Engineer: A tryptophan in a loop gives this site its character: a broad aromatic surface, with a second loop tryptophan nearby. The target is a putative acetyltransferase from Bacteroidota, and the sequence may be only one domain of it. The binder is a 77-residue minibinder.

Target: MQGVIIQACTQIGKHCIVNTGASIDHECVIGDFVHISPKVTLCGNIHVGEGTWIGAGTVVIPGVKIGRWSIIGAGSVVDKDIPDGVLALGNRCRIIKSLE
Starting binder: SSLVRELLELVEQGADRDKILELIDKIEKEAREKGKDSEKYERMLKMMKRALRNSELSKEVAREVLKSFAKMLIKMS

In silico complex, binder last:
């Protein structure tokens, strides 16, 4: 993808999509089947669980852990950990609903 | 082409929600019958259905979720 930046010591799982202009900073751990939409910024030391979809333009603050099989709405500012299996969105990001 | 490729085409064309759901159900059935329905394969299909049925997601975001998972399913070949 054009304009994608992936810093050193970042681990990205199998079958991920890291889309145009996304930036994944140092020491992130991304699970399998994760979609990182365009212009997403994952600051340092971010964990993203398997199967999670992160919407375009989202910024994730350093040290945040995002769970598995969740959806983060576009344009969110994620400043807290997000559990598995939820829809979360907004600035600041809040859990909206269970996807289970 | 496979049903999953057909699904991606329908989503990109902006096909009706009910038509997309019907095709997802066919894909689920085919995967079970052929023994290709790994846990992750099934979870991606569920995520697509949940995205389409979730009233809190815009239609545009739901479509992008569908495209993402359809592409991932194709790559699992």
């Amino acid at each position: 993808m054009q304009g994608v930046i992936i810093q050193a010591c970042t681990q990205i799982g199998k079958h991920c999509i890291v889309n145009t202009g996304a930036s994944i900073d140092h020491e992130c751990v991304i699970g399998d089947f994760v979609h990182i939409s365009p212009k997403v910024t994952l600051c340092g030391n971010i964990h993203v669980g398997e199967g999670t979809w992160i919407g375009a333009g989202t910024v994730v603050i350093p040290g945040v852990k995002i769970g598995r099989w969740s959806i983060i709405g576009a344009g969110s500012v994620v400043d807290k950990d997000i559990p598995d299996g939820v829809l979360a969105l907004g600035n600041r990001c809040r859990i909206i609903k269970s996807l289970e | 082409s496979s049903l999953v490729r057909e699904l991606l085409e329908l989503v990109e064309q902006g096909a009706d929600r009910d038509k997309i759901l019907e095709l997802i159900d066919k894909i689920e059935k085919e995967a079970r019958e052929k023994g290709k329905d790994s846990e992750k394969y099934e979870r991606m299909l569920k995520m697509m259905k949940r995205a389409l049925r979730n009233s809190e997601l815009s239609k545009e975001v739901a479509r992008e979720v569908l495209k993402s998972f359809a592409k991932m399913l194709i790559k699992m070949s």

What does the starting interface look like?

Analyst: The first tryptophan is the target's Trp53, the second its Trp69. Every structure and every outcome here is computed from modelled complexes, not measured. Binder helix 3 brings Lys40 to the target's Asp32 and Glu50, and sets Arg43, Met44 and Met47 around Trp69. Helix 4 places Val61 and Val65 against Trp53, Ser68 by His35, and Met72 among Ile17, Phe33, Val34 and His35. This design is the first reference.

Engineer: Take the double mutation Arg43→Trp and Met76→Ser. In the binder, Arg43 on helix 3 lies against the target's Trp69, and Met76 on helix 4 touches its Phe33. How does that fare?

Analyst: It ranks far worse, so the reference stays. The model settles on no dependable placement for this design, which leaves no new contacts to interpret. With two mutations made together, the loss can't be assigned to either one.

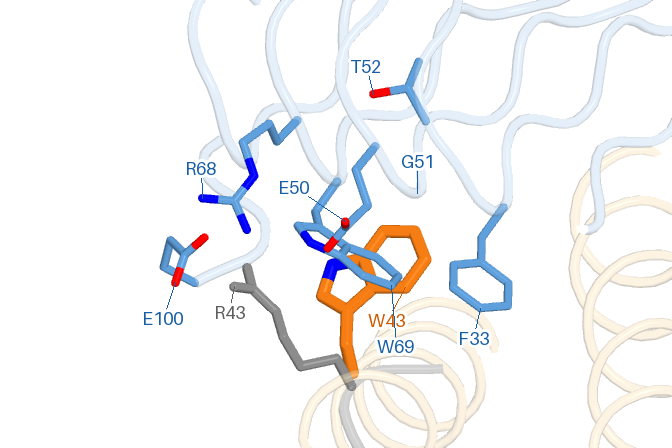
Binder Arg43→Trp laid onto the earlier design's pose, near target Phe33, Glu50, Trp69 and Glu100; the old side chain is gray, the new one orange and the target's residues blue. The close-ups each come from a single predicted structure, whose polar contacts are dashed; the text counts only contacts that most of the models share.

Engineer: Next is Val65→Ile alone. Val65 is on helix 4, against the target's Trp53. What does one more carbon do?

Analyst: Predicted binding is about the same, and the reference keeps Val65. The isoleucine still covers Trp53 and now also reaches the target's Ile71. That is a sensible nonpolar contact, but apparently not enough by itself to shift the ranking.

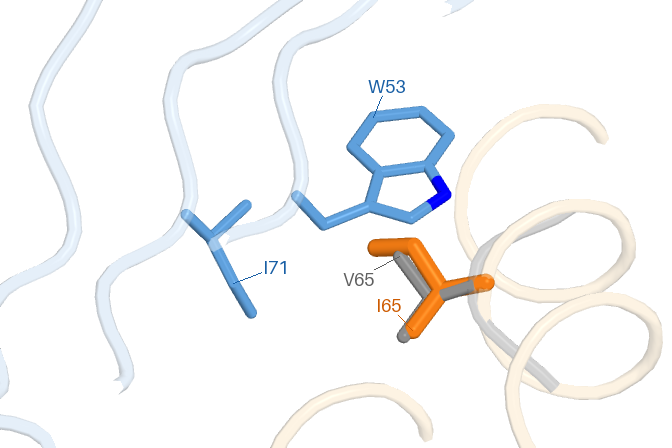
Binder Val65→Ile beside target Trp53 and Ile71.

Engineer: Now Lys40→Asn with Met72→Gly. Lys40 forms salt bridges with the target's Asp32 and Glu50 and touches Phe33; Met72 fills a patch made by Ile17, Phe33, Val34 and His35.

Analyst: This pair is predicted to impair binding, so it is not carried forward. Asn40 touches Phe33 and Trp69 but has no salt bridge, and Gly72 keeps no lasting contact with the target. Asparagine has no charge to offer the acidic residues and glycine has no side chain to cover the patch; either loss, or both, may be responsible.

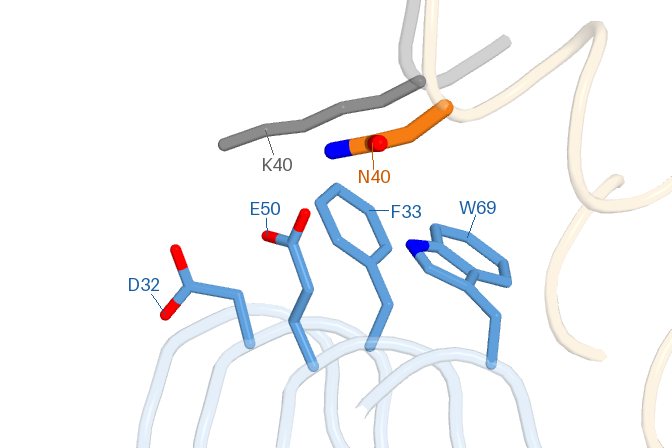
Binder Lys40→Asn near target Asp32, Phe33, Glu50 and Trp69.

Engineer: What about Val61→Met together with Val65→Ile? Both valines touch the target's Trp53 from helix 4.

Analyst: The design ranks better and becomes the new reference. Met61 covers Trp53 and extends to the target's Gly73, while Ile65 touches Trp53 and Ile71. Since Val65→Ile alone changes little, Met61 probably matters here, either directly or in partnership with Ile65. Longer nonpolar side chains plausibly suit this aromatic surface.

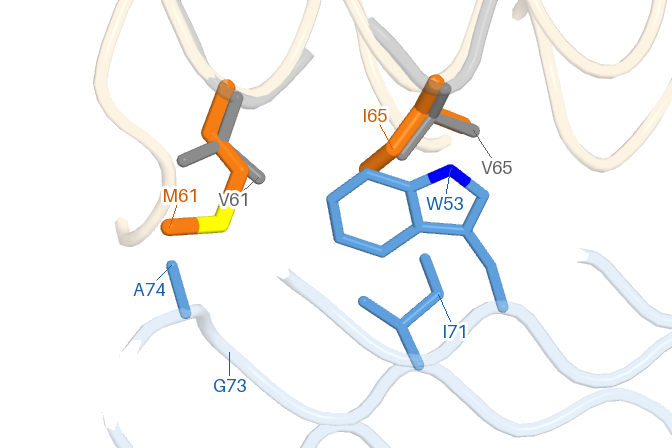
Binder Val61→Met and Val65→Ile near target Trp53, Ile71, Gly73 and Ala74.

Engineer: On that reference, consider Glu64→Tyr. Glu64 is on helix 4 and makes only slight contact with the target's Trp53. Would an aromatic ring do more?

Analyst: It is predicted to diminish binding by a wide margin, and the reference is unchanged. Tyr64 does lie against Trp53, but Ser68 of the binder loses its hydrogen bond to that same tryptophan. The bulky ring may disturb a neighbouring contact worth more than the one it adds.

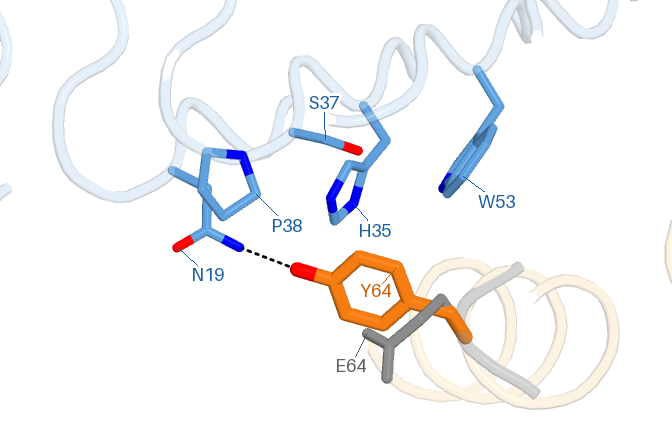
Binder Glu64→Tyr near target His35, Pro38 and Trp53.

Engineer: Then try the ring one position along: Ile65→Tyr. Ile65 touches the target's Trp53 and Ile71.

Analyst: This design is predicted to bind worse, and Ile65 stays. Tyr65 keeps both contacts, and the binder's Phe69 moves onto Trp69, yet binder Met47 loses its contact with Ile71. The larger, more polar side chain may fit less well among the nonpolar groups, though the contacts alone don't settle it.

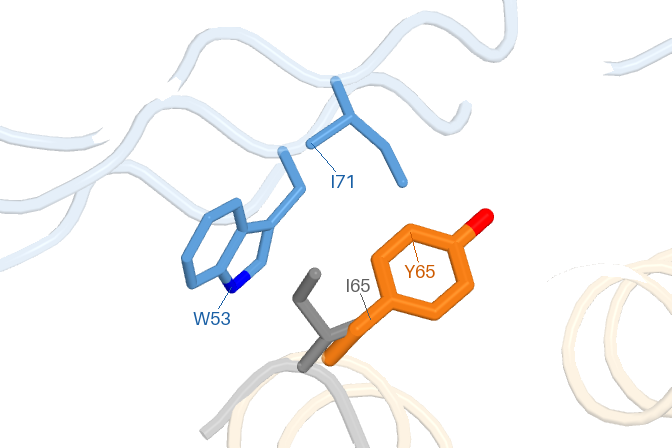
Binder Ile65→Tyr beside target Trp53 and Ile71.

Engineer: Here is another pair: Glu56→Asp and Ile65→Thr. Glu56, in a loop, touches the target's Leu87 and Ile96; Ile65 still sits on Trp53 and Ile71.

Analyst: Predicted binding falls sharply, so the reference holds. Asp56 gains a salt bridge with the target's Lys97 but loses Leu87. Thr65 keeps Trp53 and loses Ile71, and the binder's Met72 no longer touches Val34. Both new side chains are smaller, so reduced nonpolar cover is a likely factor, but the two effects can't be separated.

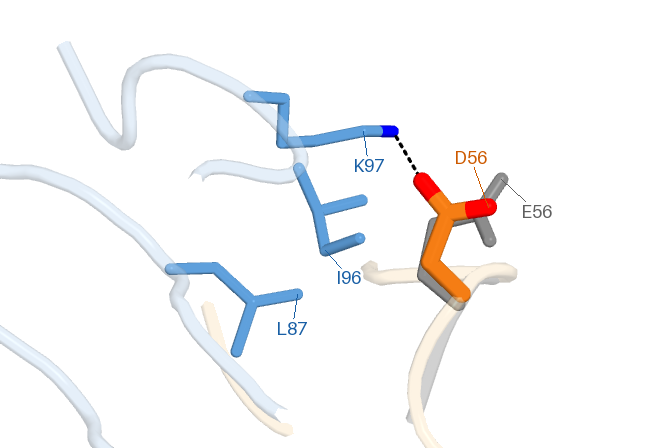
Binder Glu56→Asp near target Leu87, Ile96 and Lys97.

Engineer: Back to position 64, with Glu64→Lys. That reverses the charge of a residue making only slight contact with Trp53.

Analyst: It ranks worse and is dropped. Lys64 makes the same slight contact with Trp53 that Glu64 did, so the contacts don't explain the result.

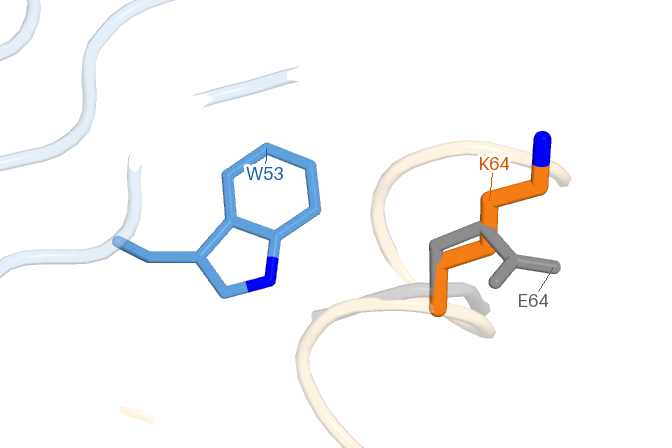
Binder Glu64→Lys near target Trp53.

Engineer: How about Ile65→Pro with Met72→Tyr? Ile65 covers Trp53 and Ile71, and Met72 still occupies the patch of Ile17, Phe33, Val34 and His35.

Analyst: The pair is predicted to impair binding, leaving the reference in place. Pro65 touches His35 and Trp53, and Tyr72 touches His15 and Phe33. Binder residues Met47 and Ala51 gain Trp53, and Phe69 gains Trp69, but Met61 loses Trp53, Glu56 loses Ile96, and Ser68 loses its hydrogen bond to His35. Proline tends to disrupt helices, which may explain such a wide rearrangement.

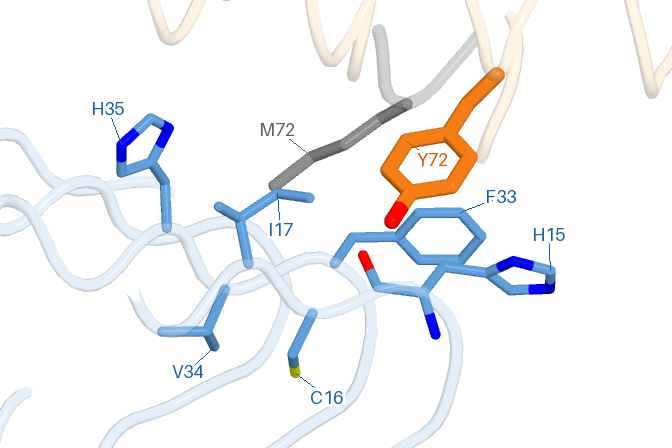
Binder Met72→Tyr near target His15, Ile17, Phe33, Val34 and His35.

Engineer: Consider Arg43→Tyr. In the current reference, Arg43 lies on the target's Trp69 and also forms a salt bridge with its Glu100.

Analyst: Binding is predicted to be worse, so Arg43 remains. Tyr43 still covers Trp69. The binder's Arg50 picks up a salt bridge with Glu100, while Ser68 loses its hydrogen bond to Trp53. Tyrosine supplies an aromatic face but not arginine's positive charge, a plausible reason for the drop.

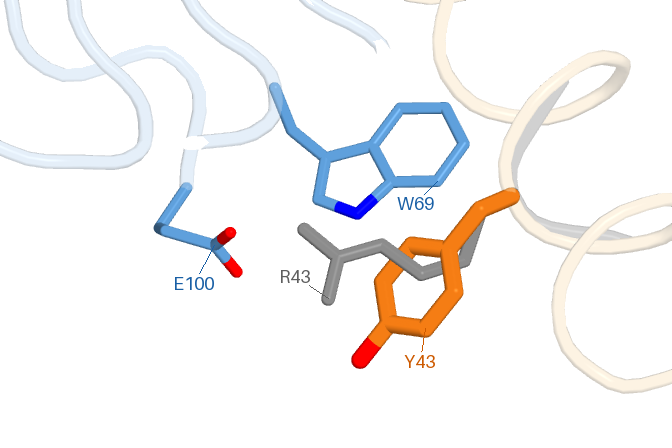
Binder Arg43→Tyr near target Trp69 and Glu100.

Engineer: Now Glu64→Ser and Phe69→Tyr together. Glu64 makes slight contact with Trp53, and Phe69, also on helix 4, only grazes the target's Gly51, Trp53 and Trp69.

Analyst: This design is predicted to improve binding and becomes the new reference. Ser64 settles against Trp53, and the Tyr69 side chain forms a hydrogen bond to the backbone of Gly51. Tyrosine's hydroxyl, absent from phenylalanine, makes that bond possible. How the gain divides between the two mutations is unknown.

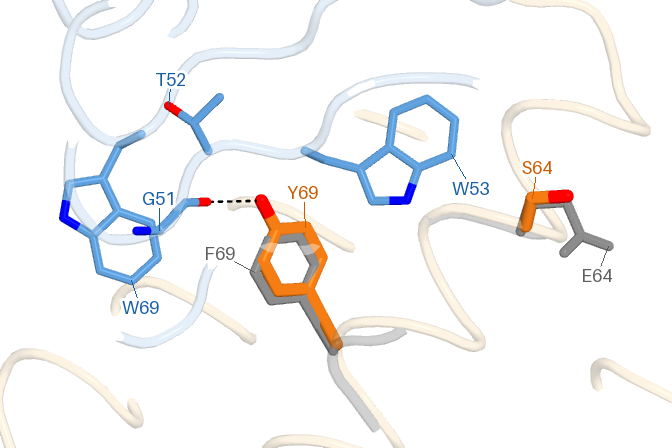
Binder Glu64→Ser and Phe69→Tyr near target Gly51, Thr52, Trp53 and Trp69.

Engineer: With that reference, Arg43→Trp comes up alone. Arg43 still pairs with Glu100 and covers Trp69.

Analyst: It ranks far worse, and Arg43 is kept. Again the model gives no trustworthy placement, so any new contacts are unknown. Tryptophan is bulkier than arginine and lacks its charge; either difference could contribute.

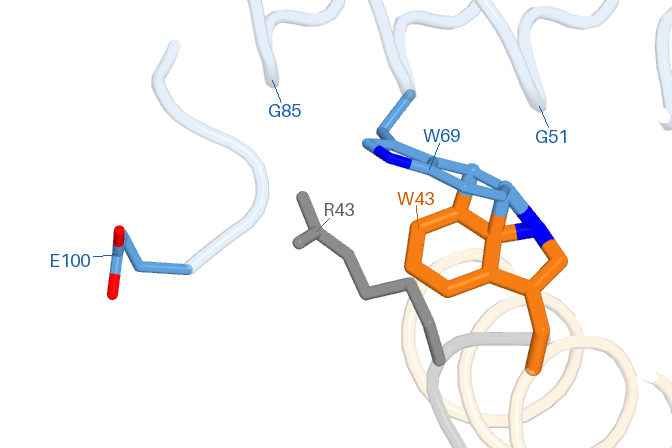
Binder Arg43→Trp near target Gly51, Trp69 and Glu100.

Engineer: What of Ser68→Gly with Met72→Leu? Ser68 hydrogen-bonds to the target's His35 and Trp53, next to Met72's patch.

Analyst: Predicted binding drops by a large amount, and neither mutation is kept. Gly68 only skims Trp53, and Leu72 touches His15 instead of the four residues methionine covered. The binder's Met61 also loses Trp53, despite new contacts from Arg50 to the backbone of Glu100 and from Leu57 to Ile71. Glycine can't replace serine's side-chain hydrogen bonds, one likely part of a combined loss.

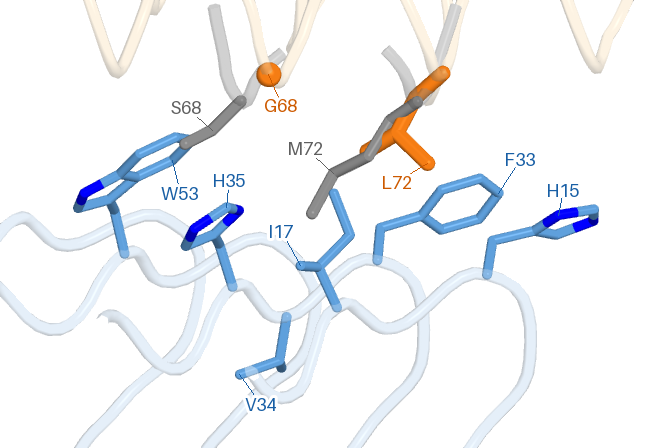
Binder Ser68→Gly and Met72→Leu near target His15, Ile17, Phe33, His35 and Trp53.

Engineer: Next, Ile65→Val and Lys75→His. Ile65 touches Trp53 and Ile71; Lys75, on helix 4, hydrogen-bonds to the backbone of the target's Cys16.

Analyst: The ranking is essentially level, so the reference stays as it is. Val65 keeps Trp53 but not Ile71, and His75 has only a slight contact with His15. These contacts seem to carry little weight, unless opposing effects cancel.

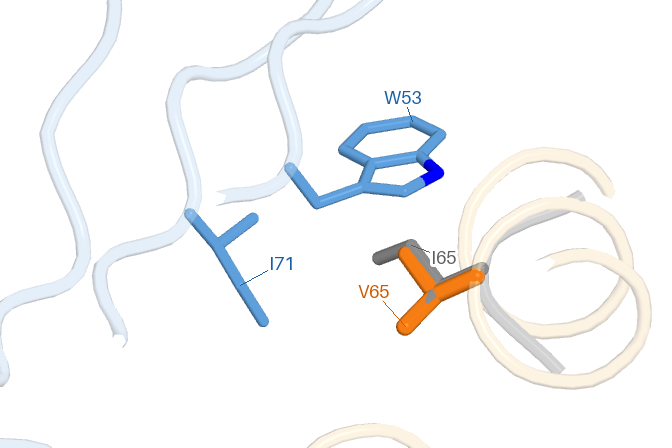
Binder Ile65→Val beside target Trp53 and Ile71.

Engineer: Then Met61→Val with Met72→Gln. Met61 covers Trp53 and Gly73, and Met72 remains in its patch.

Analyst: This one ranks worse, and both methionines stay. Val61 keeps Trp53 but loses Gly73. Gln72 gains hydrogen bonds to the backbone of His15 and Phe33 and still touches Ile17 and Phe33, but gives up Val34 and His35. The new polar contacts may not repay the lost nonpolar cover.

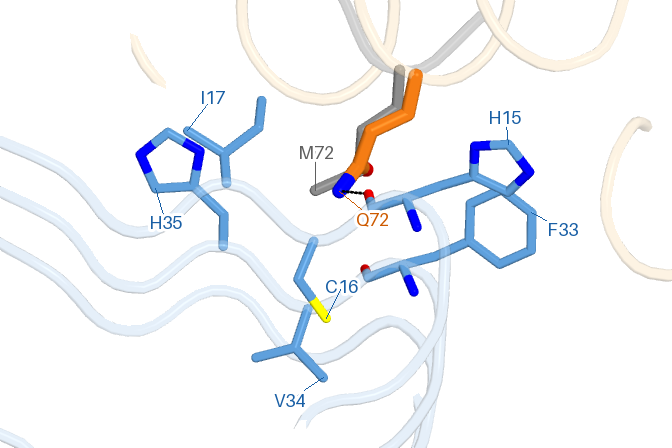
Binder Met72→Gln near target His15, Ile17, Phe33, Val34 and His35.

Engineer: Moving to a binder loop: Asn54→Leu. Asn54 lies close to the target's Leu87, Lys97 and Leu99 with little real contact.

Analyst: The mutation is predicted to boost binding, and this design becomes the reference. Leu54 makes firm contact with all three residues, and the binder's Glu56 gains a salt bridge with Lys97, although Leu57 lets go of Leu87. A nonpolar side chain suits the two leucines better than asparagine's polar one, and here the mutation stands alone.

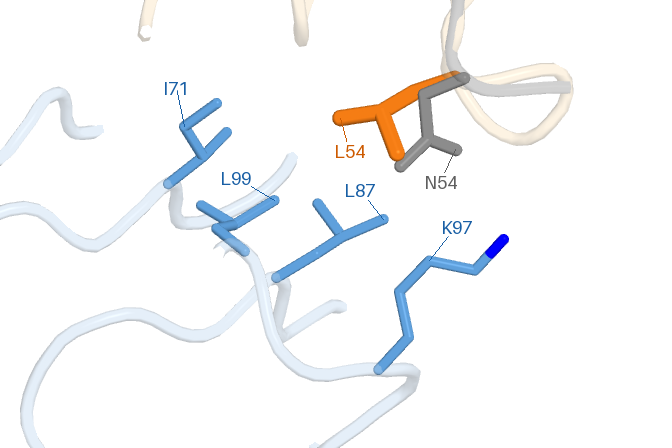
Binder Asn54→Leu near target Ile71, Leu87, Lys97 and Leu99.

Engineer: Last, Glu22→Arg on helix 2 and Lys46→Arg on helix 3. Neither original residue holds a lasting contact with the target.

Analyst: Predicted binding is unchanged to any meaningful degree, and the reference stands. Neither arginine establishes a steady contact, which fits the flat result.

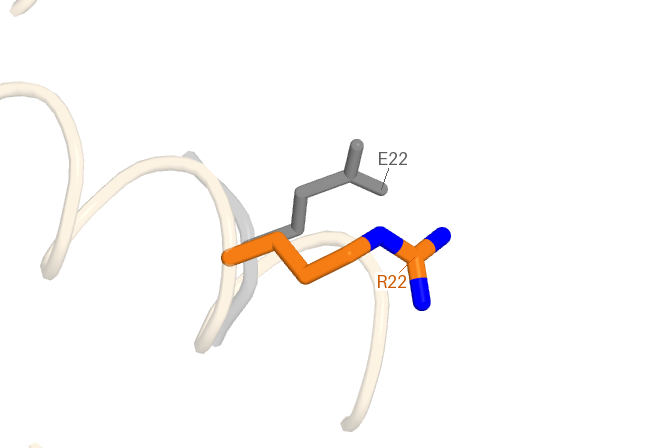
Binder Glu22→Arg, with no target residue close enough to be drawn.

Engineer: Which design finishes on top, and how far has it come?

Analyst: The one carrying Asn54→Leu on top of Val61→Met, Val65→Ile, Glu64→Ser and Phe69→Tyr. It ranks far better than the starting design, with a confidently modelled interface.

Final binder: SSLVRELLELVEQGADRDKILELIDKIEKEAREKGKDSEKYERMLKMMKRALRLSELSKEMARSILKSYAKMLIKMS

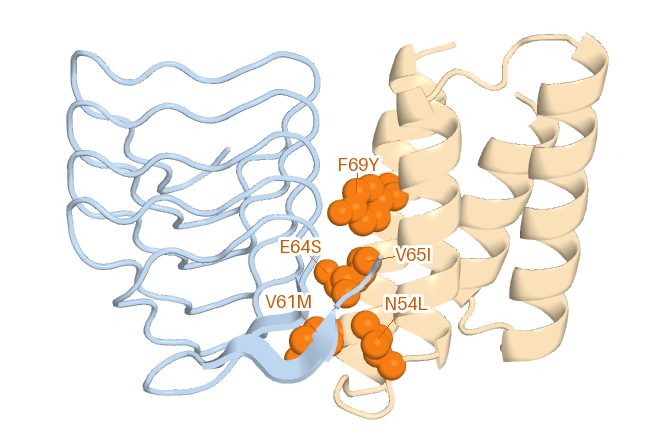
The whole final complex, target pale blue and binder pale orange, with the side chains that differ from the start as orange spheres.

Engineer: So what does this target want from a binder?

Analyst: The predictions favor nonpolar side chains over Trp53: methionine at 61, with isoleucine or valine at 65. Tyrosine at 65 ranks worse; threonine and proline appear only in losing pairs. At 64, small serine belongs to a winning pair, whereas tyrosine and lysine each lose alone.

Around Trp69, they favor keeping Arg43, which also pairs with Glu100; neither aromatic replacement helps. Lys40 suits acidic Glu50, though its replacement was tested only alongside a change at 72. Methionine at 72 suits the patch of Ile17, Phe33, Val34 and His35: glycine, tyrosine, leucine and glutamine all accompany losses, always with a second mutation.

Polar groups pay where they have a partner. Ser68 reaches His35 and Trp53, and Tyr69 reaches the Gly51 backbone, though neither effect is isolated. Leucine at 54 is the clearest single gain, meeting Leu87 and Leu99 beside Lys97, where Glu56 adds a matching charge. What to avoid is bulk that disturbs neighbours, or trimming that uncovers nonpolar surface. Changes far from the target, like those at 22 and 46, offer little.